Client: The target is a coil containing protein from unclassified Caudoviricetes.

Target sequence: MTKLYRSHKLALATPMNRIDYNIYRGWELPSNENGSDEGYLVEYLDSGEPNHPEHKGYISWSPKGVFDSGHSEEREDLKGRLIKESECLEDKINNLGIMLNKGKPDFIDTKHWELMVNQHVYMFSYHEILIKRIKLLS

Starting minibinder sequence: MRYFELYYGFSNEEVKKRLERFEEVAEEKGRGDVFEKLMNFLGEVFGDDEDSEYFEVDDSELEKVILAYIDLLEDAVENNDAKKISRILIPFR

The predicted pose of the binder on its target:
């Protein structure tokens, strides 16, 4: 049974075009691949067996667009983590607001819809707190 | 204010007092429109029937929602934060 998953793995990424990665691995660039494609040497520390003597994790190459669409920079400091959390929450608040603006669909009962309204205002209030915390660290 | 009077069913004096204060703050800042959007939204979501001039306040959940929105909107209106007001009002038709 095929099911939908979202990956949450932590990865290290170093800018590197396709040809440079192949040279790094000691491989010939396949004739059907563009060596100048931008991308990253990606290292996964928590999955797979190491596959290169200079790396503790499993390495691969990913095109820039593919990697960027599925990853965001992990912040090491508290302020950075709060800023990222705030930005993600803001997107969720706005999406919920747009959904509420469309009106209650038939498959959602009234009590459930009222809880979605509750959710919106409390998520917005939580976001306000995050903003205040960020200001205190500035 | 018209919608508060039309939809009056709150027995909680705290909620009434907060609504009256927010209406006053909004009018003082020339943002009576924000108060009217809040009251229209509450009537839409928590109203009993579109033919009714009144709705019942079901429970503490409606009161909590009202107080939470007032806290957000009153602060934004007092600070003339039009962008925040617009973001808060996204759900409001």
């Amino acid at each position: 049974m095929t099911k939908l998953y979202r990956s949450h793995k932590l990865a290290l990424a170093t800018p590197m075009n396709r040809i440079d990665y192949n040279i790094y691995r000691g491989w010939e660039l396949p004739s059907n691949e563009n060596g100048s494609d931008e991308g990253y040497l990606v290292e996964y520390l928590d999955s797979g067996e190491p596959n290169h003597p200079e790396h503790k994790g499993y390495i691969s190459w990913s095109p820039k667009g593919v990697f960027d669409s599925g990853h965001s920079e992990e912040r090491e400091d508290l302020k950075g983590r709060l800023i990222k959390e705030s930005e993600c929450l803001e997107d969720k608040i706005n999406n919920l607001g747009i959904m509420l603006n469309k009106g209650k669909p038939d498959f959602i009962d009234t009590k459930h819809w009222e809880l979605m309204v509750n959710q919106h205002v409390y998520m917005f209030s939580y976001h306000e707190i995050l903003i205040k915390r960020i200001k205190l660290l500035s | 204010m018209r919608y508060f009077e039309l939809y009056y069913g709150f027995s909680n004096e705290e909620v009434k007092k907060r609504l009256e204060r927010f209406e006053e703050v909004a009018e003082e800042k020339g943002r009576g429109d924000v108060f009217e959007k809040l009251m229209n939204f509450l009537g839409e979501v928590f109203g009993d029937d579109e033919d009714s001039e009144y709705f019942e306040v079901d429970d503490s959940e409606l009161e909590k929602v009202i107080l939470a929105y007032i806290d957000l909107l009153e602060d934004a209106v007092e600070n003339n934060d039009a962008k925040k007001i617009s973001r808060i009002l996204i759900p409001f038709r």

Consultant: The structures and effects discussed here are a model's predictions, plausible but unverified by measurement.

Client: With the starting binder as the template, does a candidate carrying p.Phe41Glu, p.Ala68Ser and p.Lys84Arg bind more tightly or more loosely?

Consultant: Far more loosely, by prediction, and it finds no reliable pose. In the template, Phe41 and Ala68 rest on the target's Val117 and Val121, while Lys84 forms a salt bridge with its Glu128. Arginine keeps that charge, so polar groups facing the valines are the likelier problem.

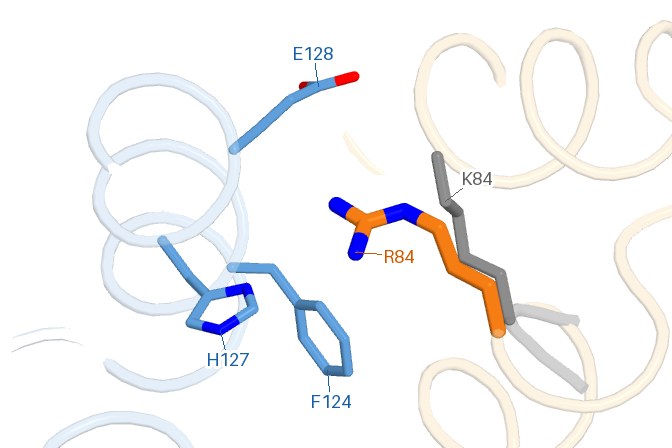
Binder edit p.Lys84Arg near target Phe124, His127 and Glu128, with the old side chain gray, the new orange and target residues blue. Only one of the repeated predictions is pictured each time, with dashes for its possible hydrogen bonds; some don't hold up in repeat predictions, and the text doesn't count them.

Client: What happens to binding with p.Asp58Ser and p.Arg93Tyr?

Consultant: Predicted binding weakens, and the placement becomes uncertain. The binder's Asp58 has no lasting target contact, whereas its Arg93 lies against the target's Asn101. A rigid ring may suit that polar spot less well than flexible arginine.

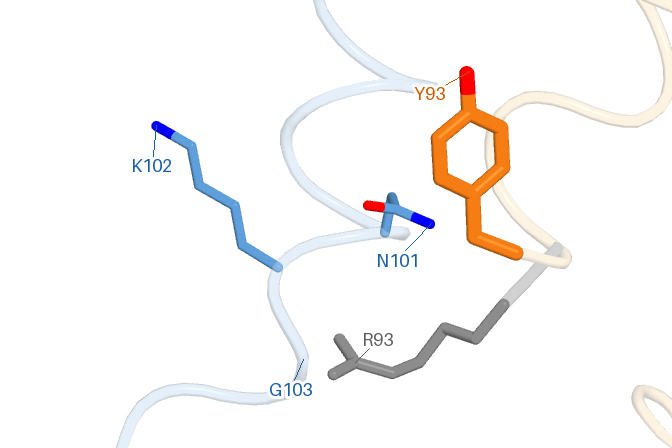
Binder edit p.Arg93Tyr near target Asn101, Lys102 and Gly103.

Client: Do p.Phe46Tyr, p.Glu78Leu and p.Arg87Met cost us any binding?

Consultant: No, predicted binding improves, and this candidate becomes the template. Tyr46 keeps phenylalanine's contact with the target's Glu114, and position 78 stays off the interface. Met87 gives up arginine's salt bridge to the target's Glu90 but still packs against that residue and Phe124, whose ring may favor a nonpolar neighbor. The binder's Glu61 also gains a hydrogen bond to the target's Tyr122. No edit can be credited alone.

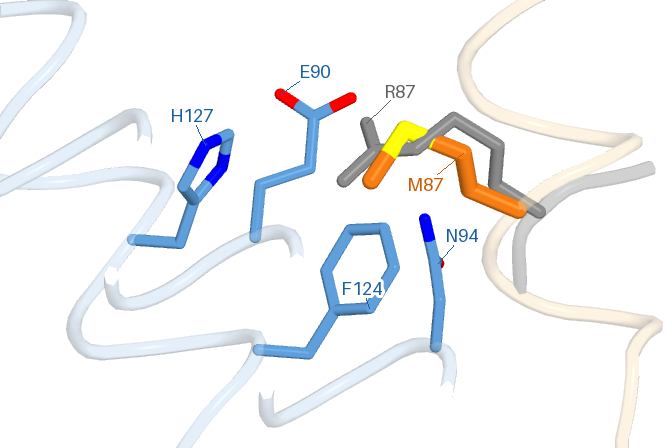
Binder edit p.Arg87Met near target Glu90, Asn94, Phe124 and His127.

Client: Which direction does binding move with p.Glu14Lys and p.Ser52Pro?

Consultant: It stays about flat in the model, so the template stands. These binder positions, in the first helix and a loop, make no steady target contact before or after.

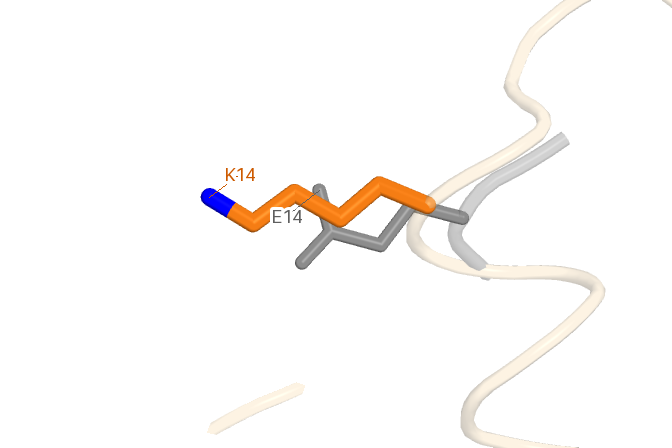
Binder edit p.Glu14Lys, with no target residue close enough to draw.

Client: Would p.Pro91Val with p.Phe92Ile count as affinity maturation?

Consultant: No, predicted affinity erodes sharply, leaving no dependable pose. In the template's terminal loop, Pro91 nestles against the target's Gly97, Leu100 and His120, and Phe92 makes a backbone hydrogen bond with its Asn101. Proline's ring restrains the backbone, so two beta-branched replacements may reshape the loop.

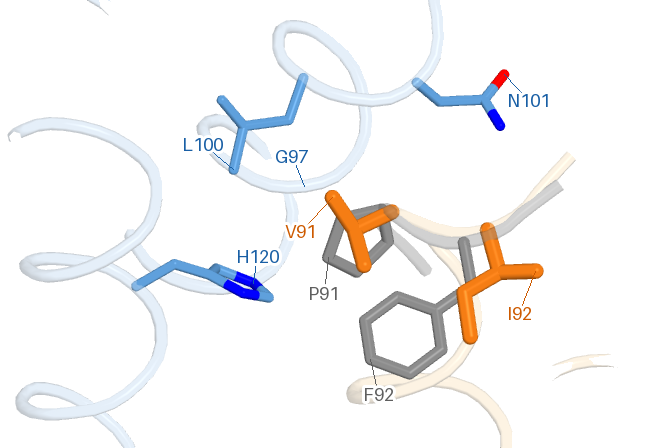
Binder edits p.Pro91Val and p.Phe92Ile near target Gly97, Leu100, Asn101 and His120.

Client: How do p.Leu72Met and p.Lys84Ile affect the favorability of binding?

Consultant: Computed favorability goes down. Met72, in the third helix, extends leucine's contact with the target's Phe124 to Val121 and Glu128, but the binder's Ala68 loses Val121. Ile84 keeps Phe124 and forfeits the Glu128 salt bridge. That loss may outweigh a new bridge between binder Lys83 and target Glu90.

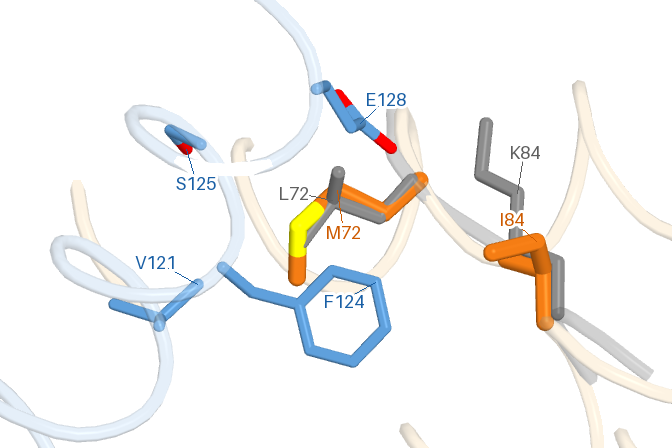
Binder edits p.Leu72Met and p.Lys84Ile near target Val121, Phe124, Ser125 and Glu128.

Client: Is binding tighter or looser with p.Lys16Glu and p.Ile88Leu?

Consultant: Tighter, the model predicts, and both edits enter the template. Position 16 stays away from the target. Leu88, in the fourth helix, meets the target's Phe124 as isoleucine does, perhaps with a better fit, and leucine generally suits helices. The binder's Glu61 now also packs against the target's Tyr122, and its Lys83 pairs with the target's Glu90.

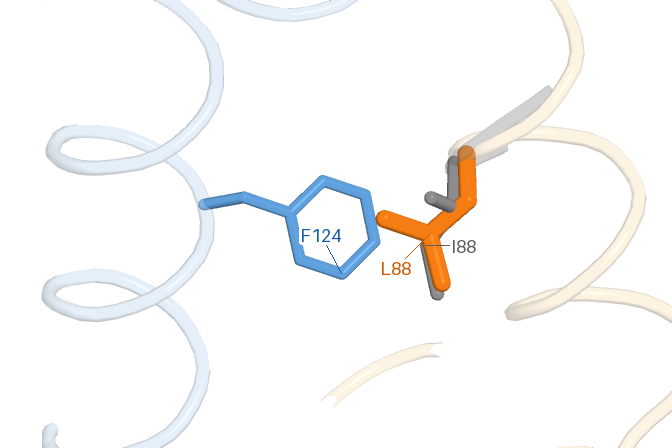
Binder edit p.Ile88Leu near target Phe124.

Client: What if we go with p.Tyr46Phe, p.Glu61Phe and p.Ile90Leu?

Consultant: Predicted binding gets much weaker, with no settled pose. Phe46 merely restores the starting residue beside the target's Glu114. Phe61 cannot hydrogen-bond to the target's Tyr122, and Leu90 changes the shape that isoleucine fits against its Asn94, Gly97 and Ile98. Either could be responsible.

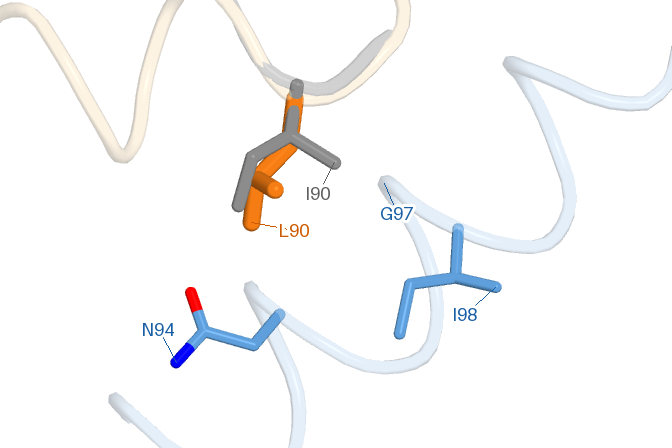
Binder edit p.Ile90Leu near target Asn94, Gly97 and Ile98.

Client: Is there a cost to p.Leu72Asp and p.Met87His?

Consultant: Yes, a large predicted one, and the candidate cannot be placed reliably. The binder's Leu72 and Met87 both cover the target's Phe124. Polar replacements probably cover it poorly, and Asp72 would bring negative charge toward the target's Glu128.

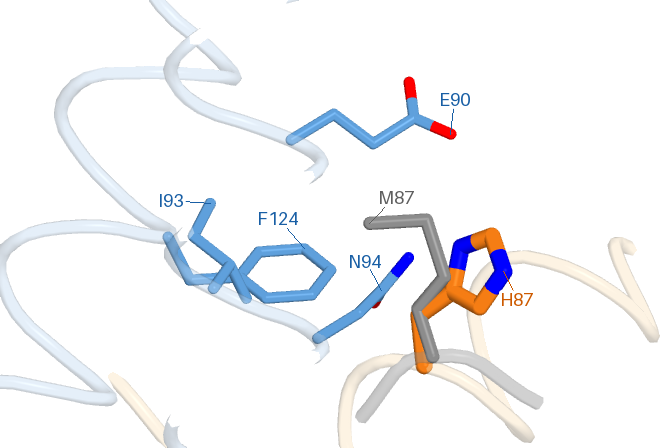
Binder edit p.Met87His, laid onto the template's pose, near target Glu90, Ile93, Asn94 and Phe124.

Client: Which way do p.Glu61Asp, p.Ala68Leu and p.Arg93Ala take binding?

Consultant: Steeply downward in the prediction. The shorter Asp61 hardly reaches the target's Tyr122, and Ala93 loses arginine's hydrogen bond to the backbone of its Asn101. Leu68 spreads from the target's Val121 onto Tyr122 and Ser125, yet the binder's Leu72 loses contact with target Glu128. The added bulk may wedge the helices apart.

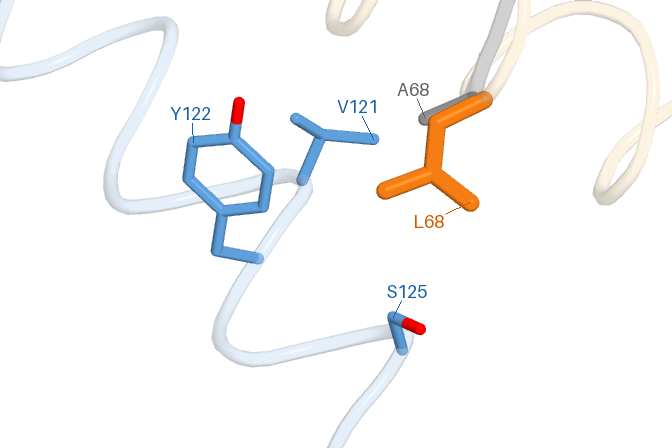
Binder edit p.Ala68Leu near target Val121, Tyr122 and Ser125.

Client: Do p.Lys64Leu, p.Leu88Ile and p.Arg93Glu mature affinity?

Consultant: No, modelled affinity erodes. Position 64 loses its faint contact with the target's Tyr122, Ile88 keeps Phe124, and Glu93 loses the hydrogen bond to Asn101. The binder shifts: its Leu72 gains the target's Val121, and its Met87 gains Ile93 and Asn94. But its second helix, bearing Phe41, Val45 and Tyr46, leaves the target's Val117 and Glu114, which probably costs more.

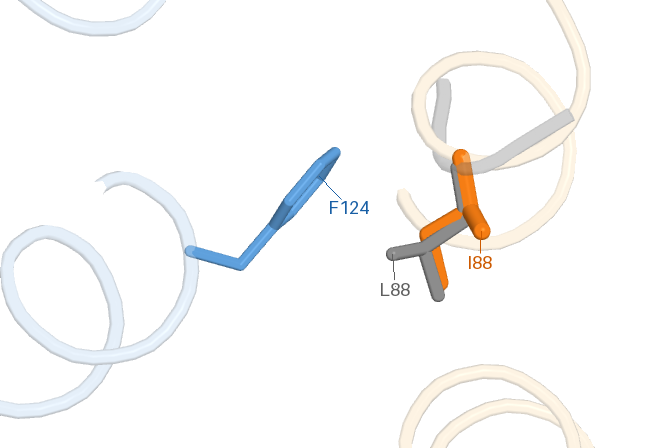
Binder edit p.Leu88Ile near target Phe124.

Client: How favorable is binding with p.Arg2Lys, p.Glu63Val and p.Met87Leu?

Consultant: Far less favorable by computation, with no trustworthy pose. Of these binder positions, only 87 steadily touches the target, at Glu90 and Phe124. Unbranched methionine, like the original arginine, may fit where leucine cannot, though the other edits could disturb the fold.

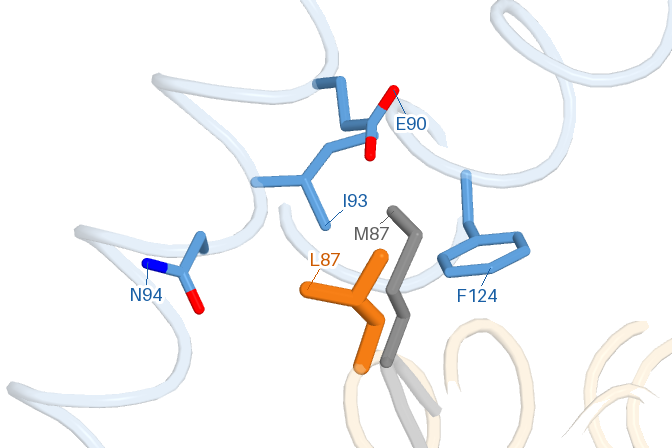
Binder edit p.Met87Leu near target Glu90, Ile93, Asn94 and Phe124.

Client: Do p.Lys83Ala, p.Ile90Arg and p.Arg93Phe tighten or loosen binding?

Consultant: They are predicted to loosen it greatly, and no convincing pose emerges. Ala83 cannot form a salt bridge with the target's Glu90, and the Phe93 side chain cannot hydrogen-bond to its Asn101. Arg90 puts a long, charged group where isoleucine sits snugly over the target's Gly97 and Ile98.

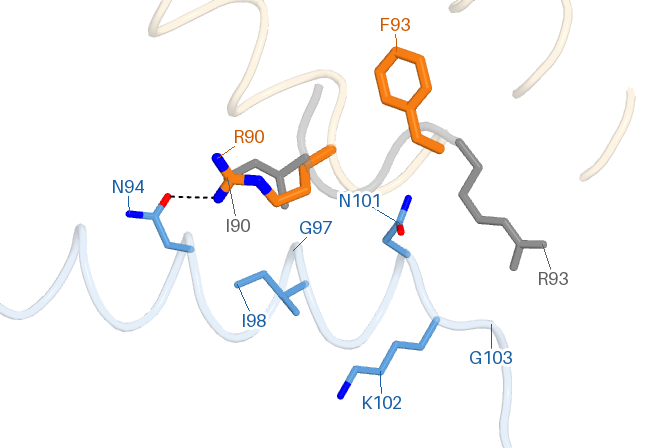
Binder edits p.Ile90Arg and p.Arg93Phe near target Asn94, Gly97, Ile98 and Asn101.

Client: What happens with p.Gly43Val and p.Leu89Val?

Consultant: Predicted binding improves, making this the template. Neither position touches the target steadily before or after, and the binder's Val65 even loses the target's Val121, so contacts do not explain the gain. Replacing glycine might steady the second helix.

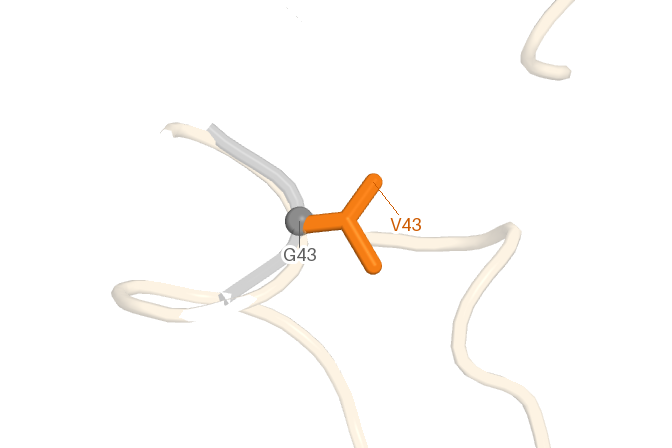
Binder edit p.Gly43Val, with no target residue close enough to draw.

Client: Do we lose anything with p.Phe41Glu, p.Leu72Asp and p.Leu88Ile?

Consultant: Yes, much of the predicted binding, along with any clear pose. Ile88 restores the starting residue beside the target's Phe124. The other edits put acids where nonpolar side chains cover its Val117 and Phe124, and burying unpaired charge is generally costly.

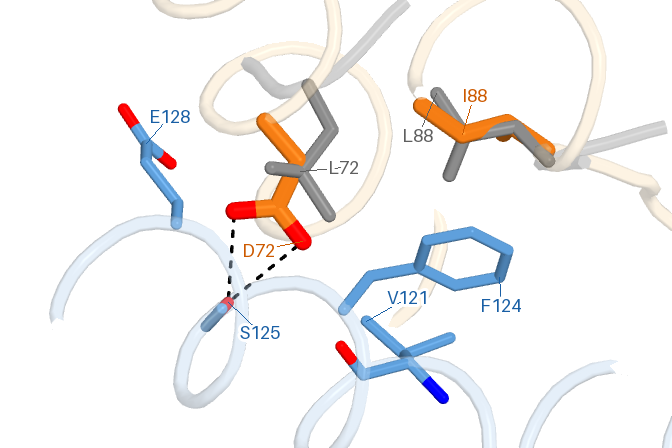
Binder edits p.Leu72Asp and p.Leu88Ile near target Val121, Phe124, Ser125 and Glu128.

Client: Where does binding go with p.Val65Ala, p.Leu72Ala and p.Lys83Gly?

Consultant: Far downward, according to the model. Ala65 keeps the target's Asn118 but loses Tyr122, Ala72 keeps Phe124 but loses Glu128, and Gly83 drops the salt bridge to Glu90. The binder's Arg93 also stops packing against target Asn101. Its Met87 picks up target Ile93, apparently too little to offset the thinner interface.

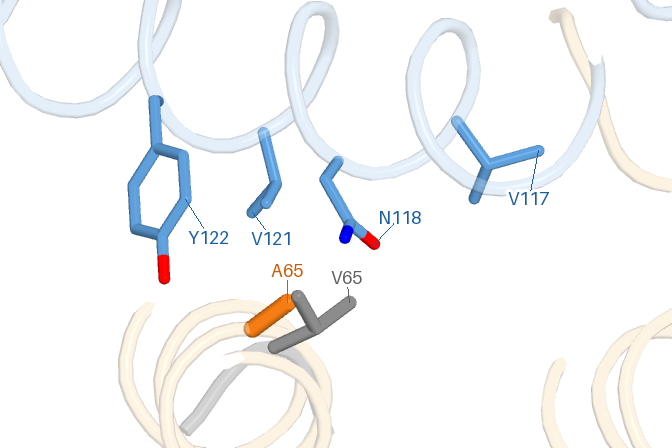
Binder edit p.Val65Ala near target Val117, Asn118, Val121 and Tyr122.

Client: Would p.Lys64Asp, p.Leu72Trp and p.Phe92Leu be affinity-maturing?

Consultant: No, computed affinity falls heavily, and the pose is unresolved. The binder's Lys64 and Phe92 only graze the target's Tyr122 and Asn101, respectively. Suspicion therefore falls on Trp72, which may be too bulky for leucine's place against the target's Phe124 and Glu128.

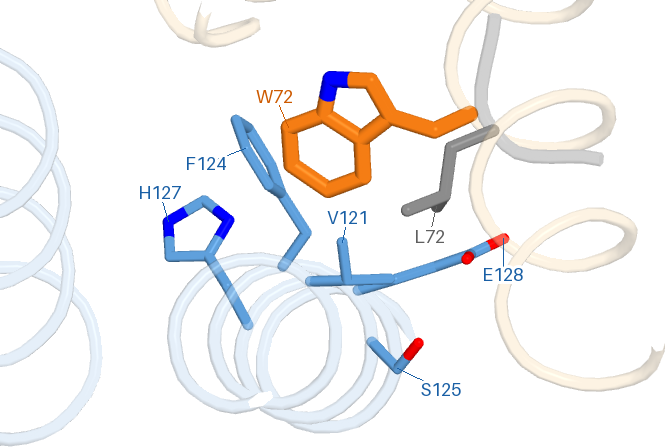
Binder edit p.Leu72Trp near target Val121, Phe124, Ser125 and Glu128.

Client: How does the favorability of binding respond to p.Glu23Arg and p.Phe55Leu?

Consultant: It is essentially unaffected in the prediction, and the template stays. Neither binder position, one in the first helix and one in a loop, has a steady target contact in either form.

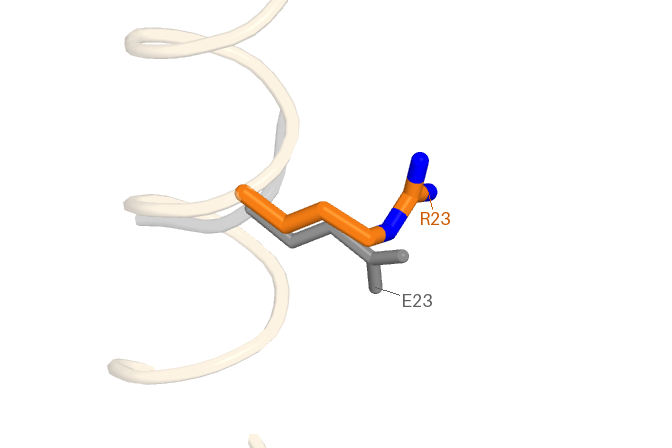
Binder edit p.Glu23Arg, with no target residue close enough to draw.

Client: Which design is best overall?

Consultant: The template carrying p.Lys16Glu, p.Gly43Val, p.Phe46Tyr, p.Glu78Leu, p.Arg87Met, p.Ile88Leu and p.Leu89Val. It is predicted to bind far better than the start, with a confidently modelled interface.

Final sequence: MRYFELYYGFSNEEVEKRLERFEEVAEEKGRGDVFEKLMNFLVEVYGDDEDSEYFEVDDSELEKVILAYIDLLEDAVLNNDAKKISMLVIPFR

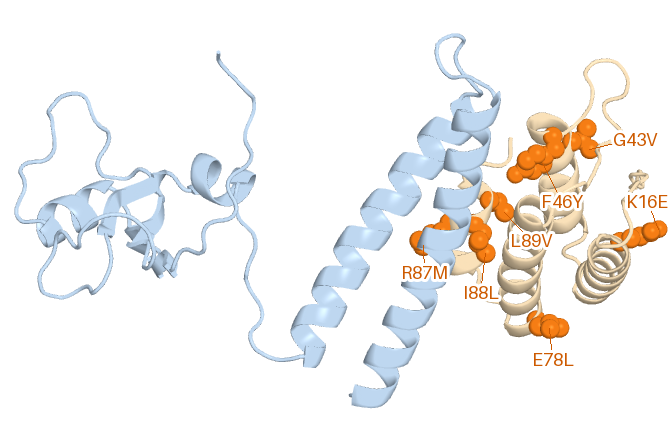
The final complex, with the target pale blue, the binder pale orange and side chains that differ from the start as orange spheres.

Client: What does this target want from a binder?

Consultant: The predictions favor nonpolar cover of the right size. The binder's Leu72, Met87 and Leu88 surround the target's Phe124, while Phe41 and Val45 cover Val117 and Tyr46 meets Glu114. Small Ala68 rests on the target's Val121, Val65 on Asn118 and Tyr122, and Ile90 and Pro91 fit around Gly97.

They also favor polar partners around that core: binder Lys83 and Lys84 for target Glu90 and Glu128, Tyr69 to hydrogen-bond with His120, and Arg93 for the backbone of Asn101.

They disfavor candidates with acids at binder positions 41 or 72, larger or smaller residues at 72, histidine or leucine at 87, bulk at 68, or replacements for Ile90, Pro91 and Arg93. Since the edits all come in groups, each single-position preference remains an inference.